# Tuning a nanobody against a DUF1799 protein

The target is a bacterial DUF1799 domain-containing protein.

Target sequence: MAFELWADHLKALELFLAISTQWRVVAGLGGAVTIGLDYSAAEAGLRLEGKIPAPSVWSDIRMIERGALEVLNEDKA

Starting nanobody, numbered sequentially along its chain: QVQLQESGGGLVQPGGSLRLSCAASGSLSNYLFTGWYRQVPGKERELVATIMSDGLEFFADSARGRFTISRGNAKNTVYLQMNNLKPEDTAVYYCWSFYSIPEREETWGQGTQVTVSS

Backbone model:
């Protein structure tokens, strides 16, 4: 809760949304399990659009990815 | 697929406040993001604010410090509190929700007009 100002969070969000179709998914005992973004596919897409992010923006994208994985793989009631 | 309905738009004077509500037809708990975009005629929709399922909030620079976003207790409603409104905030505001698995899916509301004018 303590951190409230992040440079380029909106840019990271926009890029995350653009590559969010590139999830790797495998079969698990309880159904499909999402194991992460396919970074090679994501990079290719971003490069074709001229949107290769700076390292700090990429790091923020990875933070969003981690949060997404936790939610997408949780069994919610 | 949930359906989204906005409410709370209207006419307000500069410096005023409005609270937008977005009601979903079902639970938003499986959606990665829920939030708001806005659109001025002739321009593309732009993100205003969104909240991630883990509670992380994202704001456009124009909204930071003036708008807040929150979820209702039942997790089927998202609110946008807009304070210190300016004429440039005039737009149609759309509730938006994003579900990325099994493939990218987005759901949009019908839009609610916000007009800031003296």

All structures and changes in binding described here are computed, not measured.

## 1. L32I/S100A

Problem: Does L32I/S100A make the nanobody bind better?

Solution: Yes, predicted binding goes up, and both substitutions are kept. In CDR1, leucine rests against target F16 and A68, while isoleucine, branched nearer the backbone, meets A68, V71 and L72. In CDR3, S100 has no stable contact, while alanine grazes target S20, W23 and L72.

These largely nonpolar gains may outweigh two losses: binder S53 loosens from target V71, and binder R104 loses its hydrogen bond to the target's L17 backbone.

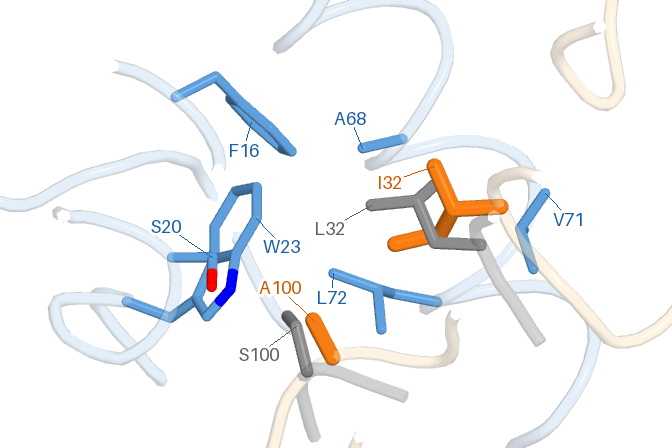
L32I/S100A near target F16, W23, V71 and L72, with old side chains gray, new ones orange and target residues blue. Only one of the repeated predictions is pictured each time, with dashes for its possible hydrogen bonds; the discussion ignores those that don't recur across predictions.

## 2. S53Q

Problem: How would S53Q change engagement with the target?

Solution: Predicted engagement is about the same, so serine stays. It skims target G67 and V71 from CDR2. The longer glutamine sits more fully against V71, to no evident benefit.

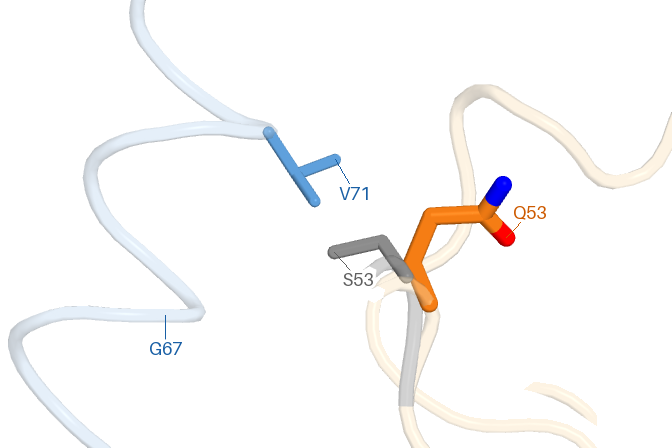
S53Q beside target G67 and V71.

## 3. Y99P

Problem: True or false: Y99P binds less well than the best design so far.

Solution: True, predicted binding falls. In CDR3, Y99 covers target V71 and L72. The variant cannot be placed reliably, but proline probably sacrifices that cover and constrains the loop.

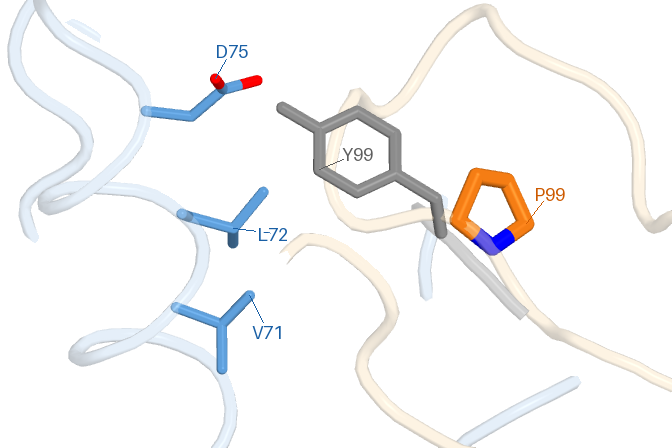
Y99P with target V71, L72 and D75.

## 4. M52Y/F98H/I101Y

Problem: Does M52Y/F98H/I101Y weaken or strengthen binding?

Solution: It greatly weakens predicted binding. Beforehand, binder M52 lies against target I64, G67 and A68, binder F98 meets target L17 and S20, and binder I101 brushes target L72. The new contacts are uncertain. Bulky tyrosines or the more polar histidine could be responsible.

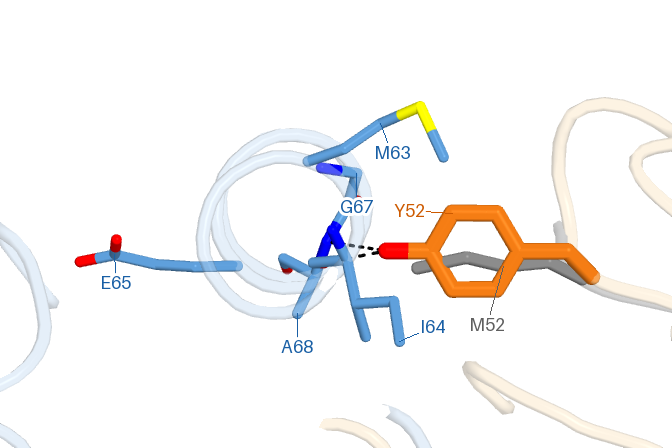
M52Y near target I64, G67 and A68.

## 5. M52I/F98Y

Problem: Does M52I/F98Y favor binding or disfavor it?

Solution: It disfavors binding in the prediction, and no dependable structure emerges. Isoleucine may follow the target helix at I64 and G67 less easily than flexible methionine, or tyrosine's hydroxyl may fit poorly near target L17.

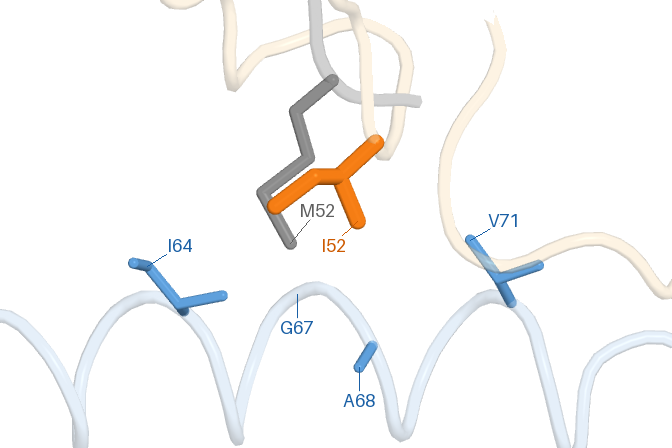
M52I beside target I64, G67, A68 and V71.

## 6. F98L

Problem: If F98L were made, would binding suffer?

Solution: Yes, binding is expected to suffer. Leucine is hydrophobic too, which suggests that the size or flat shape of the F98 ring matters against target L17 and S20. The variant's own geometry is unresolved.

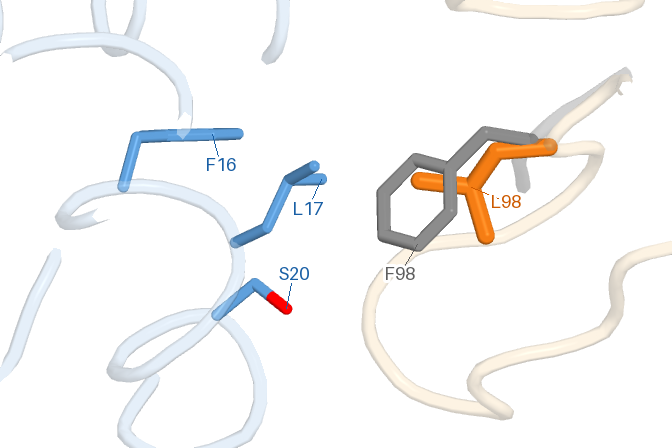
F98L with target F16, L17 and S20.

## 7. I32K/Y99P

Problem: Does I32K/Y99P improve binding?

Solution: No, predicted binding is far worse. Binder I32 and Y99 both cover target V71 and L72. The variant has no reliable placement, but it fares worse than Y99P alone, suggesting that lysine's charge is an added burden on this greasy patch.

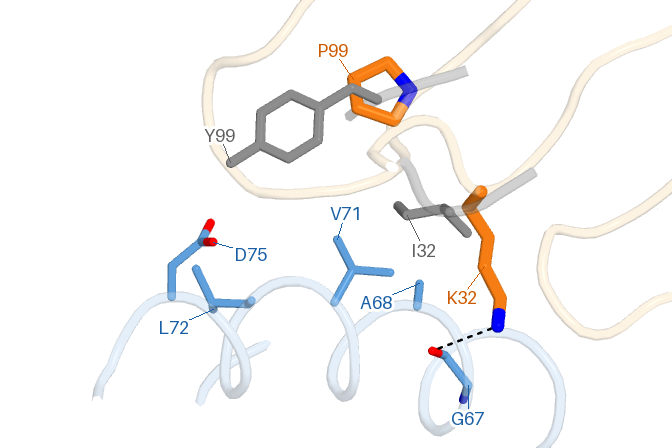
I32K/Y99P near target A68, V71 and L72.

## 8. N30G/P102Y/R104K

Problem: How would N30G/P102Y/R104K affect engagement?

Solution: It strengthens predicted engagement, and all three carry forward. Binder position 30 still grazes target V71. Where P102 and R104 had no lasting contacts, Y102 brushes target T21 and V25, and K104 restores the hydrogen bond to the target's L17 backbone.

Elsewhere, binder A100 settles against target S20, and binder L56 leaves target F3. Binder D54 meets target G67 but also approaches the like-charged E70. The restored bond plausibly helps, though no substitution is tested alone.

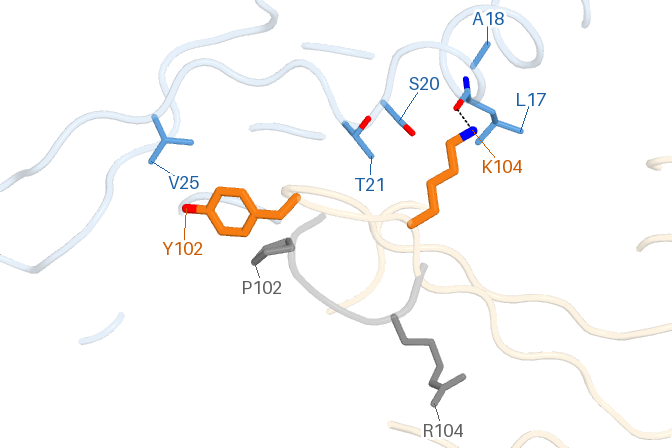
R104K and P102Y near target L17, T21 and V25, with the old binder overlaid on the new pose.

## 9. I101L

Problem: True or false: with I101L, the nanobody no longer binds as well.

Solution: False; it is predicted to bind better and becomes the best design so far. Isoleucine only skims target S20, T21, W23, V25, T34 and L72. Leucine nestles against W23 and L72, apparently a better shape match, although binder D54 eases away from target G67.

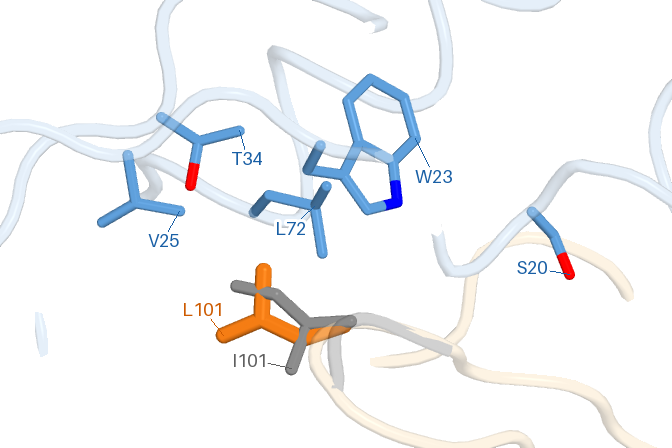
I101L among target W23, V25, T34 and L72.

## 10. G30V/Y99E/E103R

Problem: Does G30V/Y99E/E103R strengthen or weaken binding?

Solution: It sharply weakens computed binding and leaves the arrangement uncertain. Binder G30 and E103 had only glancing contacts, with target V71 and T21 respectively. Replacing the Y99 ring with a charge beside target V71 and L72 is a plausible cause, but the other substitutions may contribute.

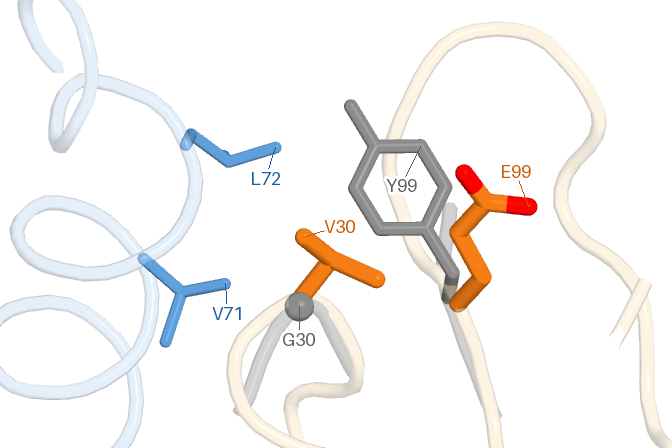
Y99E and G30V beside target V71 and L72.

## 11. L101E

Problem: Is L101E favorable or unfavorable for binding?

Solution: Unfavorable, according to the prediction. Glutamate keeps contact with target L72 and forms a salt bridge with target K76, but loses W23. The charge pair apparently cannot repay the lost hydrophobic contact.

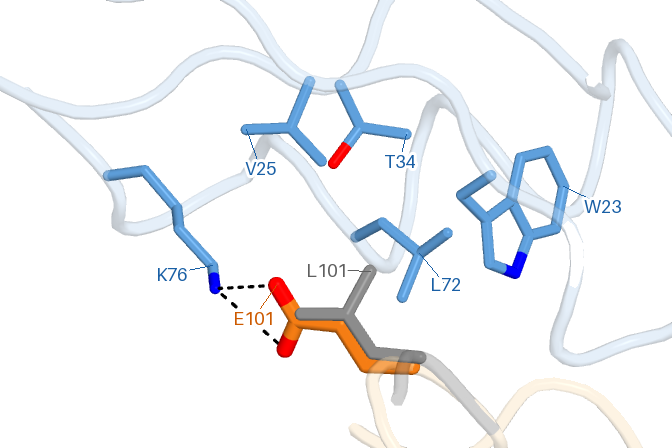
L101E with target W23, L72 and K76.

## 12. F33I/D54Y/Y99F

Problem: Would binding suffer with F33I/D54Y/Y99F?

Solution: Yes, predicted binding suffers badly. Binder position 33 keeps target F16 and L17 but loses L13, and position 99 keeps target L72 but loses V71. Where binder D54 grazed target G67 and E70, tyrosine rests on G67 and hydrogen-bonds to the target's I64 backbone.

Binder I32, T50 and Y102 gain contact with target L72, L13 and V25, respectively, while binder M52, L56 and L101 lose target G67, M63 and W23. The gains seem not to make up for disrupting the existing fit.

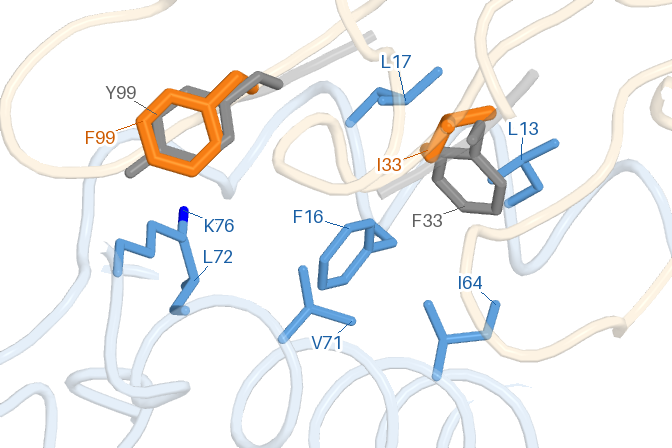
F33I and Y99F near target L13, F16, L17, V71 and L72.

## 13. S53N

Problem: Does S53N make the nanobody bind better?

Solution: No, predicted binding stays about the same, and serine remains. Like glutamine, asparagine turns a light touch on target V71 into a fuller contact that seems to add little.

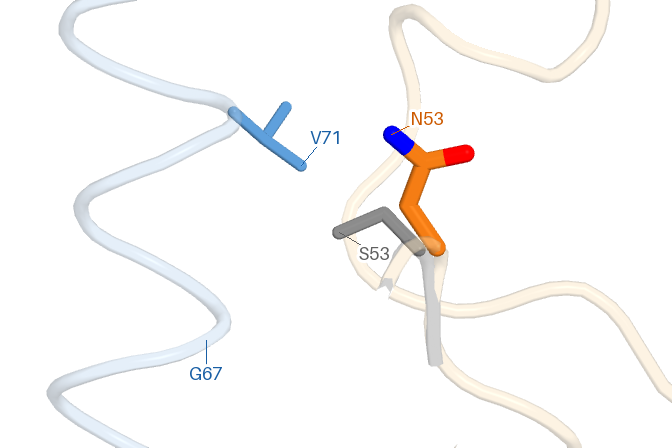
S53N beside target G67 and V71.

## 14. F33Y/F58L

Problem: How would F33Y/F58L change engagement?

Solution: It greatly weakens modelled engagement. Binder F33 covers target L13, F16 and L17, while binder F58 covers target H9, L13 and I64. No trustworthy structure shows the cause, but burying a hydroxyl or removing a ring here could be costly.

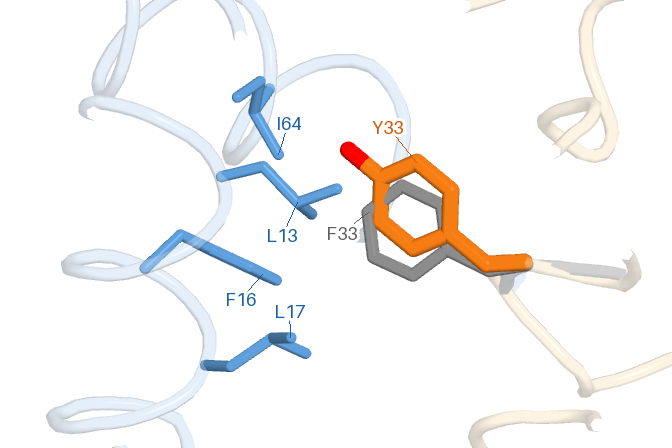
F33Y among target L13, F16, L17 and I64.

## 15. Y31E/F33I/S53A

Problem: True or false: Y31E/F33I/S53A binds less well than the best design so far.

Solution: True, predicted binding is much weaker, and the new contacts cannot be assigned. Binder Y31 and S53 only brush the target around V71. Losing the F33 ring against target L13, F16 and L17 is therefore a reasonable suspect, though unproven.

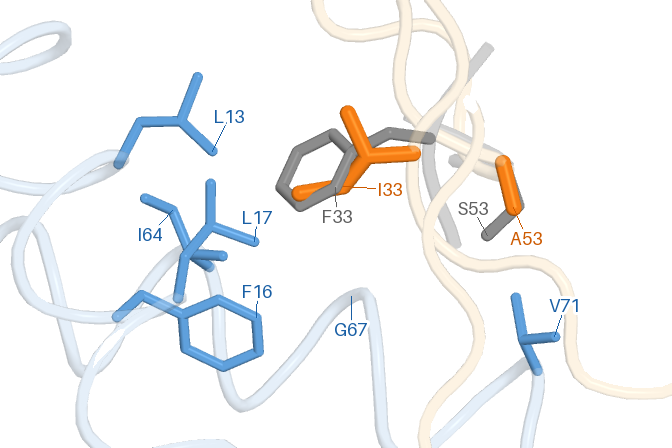
F33I and S53A near target L13, F16, L17, G67 and V71.

## 16. I32L/F98M/Y102F

Problem: Does I32L/F98M/Y102F weaken or strengthen binding?

Solution: It severely weakens predicted binding. Beforehand, binder I32 meets target A68 and V71, binder F98 meets target L17 and S20, and binder Y102 skims target T21 and V25. The new geometry is unclear. Losing the F98 ring echoes F98L, though any of the three could contribute.

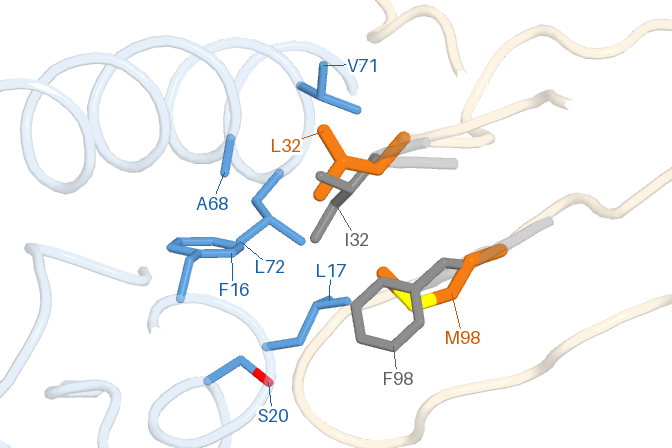
I32L and F98M near target L17, S20, A68 and V71.

## The resulting design

The best design overall carries N30G/L32I/S100A/I101L/P102Y/R104K. It is predicted to bind far better than the start, with moderate confidence in its interface.

Final sequence: QVQLQESGGGLVQPGGSLRLSCAASGSLSGYIFTGWYRQVPGKERELVATIMSDGLEFFADSARGRFTISRGNAKNTVYLQMNNLKPEDTAVYYCWSFYALYEKEETWGQGTQVTVSS

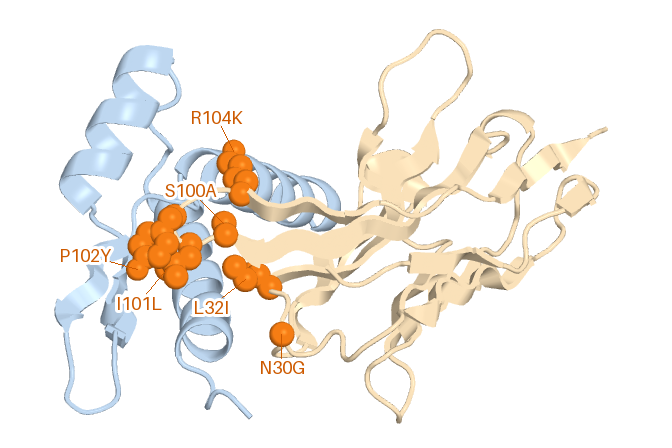
The final complex, with the target pale blue, the binder pale orange and side chains that differ from the start as orange spheres.

## What this target wants

The predictions favor closely fitted hydrophobic side chains. Binder aromatics F33, F58, W96 and F98 cover the target surface around L13, F16 and L17, with the most direct evidence for the ring at 98. Along the target helix from I64 to L72, the favored binder has flexible M52, branched I32 and aromatic Y99.

At binder position 101, leucine is preferred against target W23 and L72. Small A100 and positively charged K104 hydrogen-bond to target W23 and L17 respectively, though each arrived with other substitutions. Binder position 53 tolerates serine, asparagine or glutamine.

The predictions discourage removing the interface's aromatic rings, putting proline at 99, and trading hydrophobic contact for charge, even when a salt bridge forms.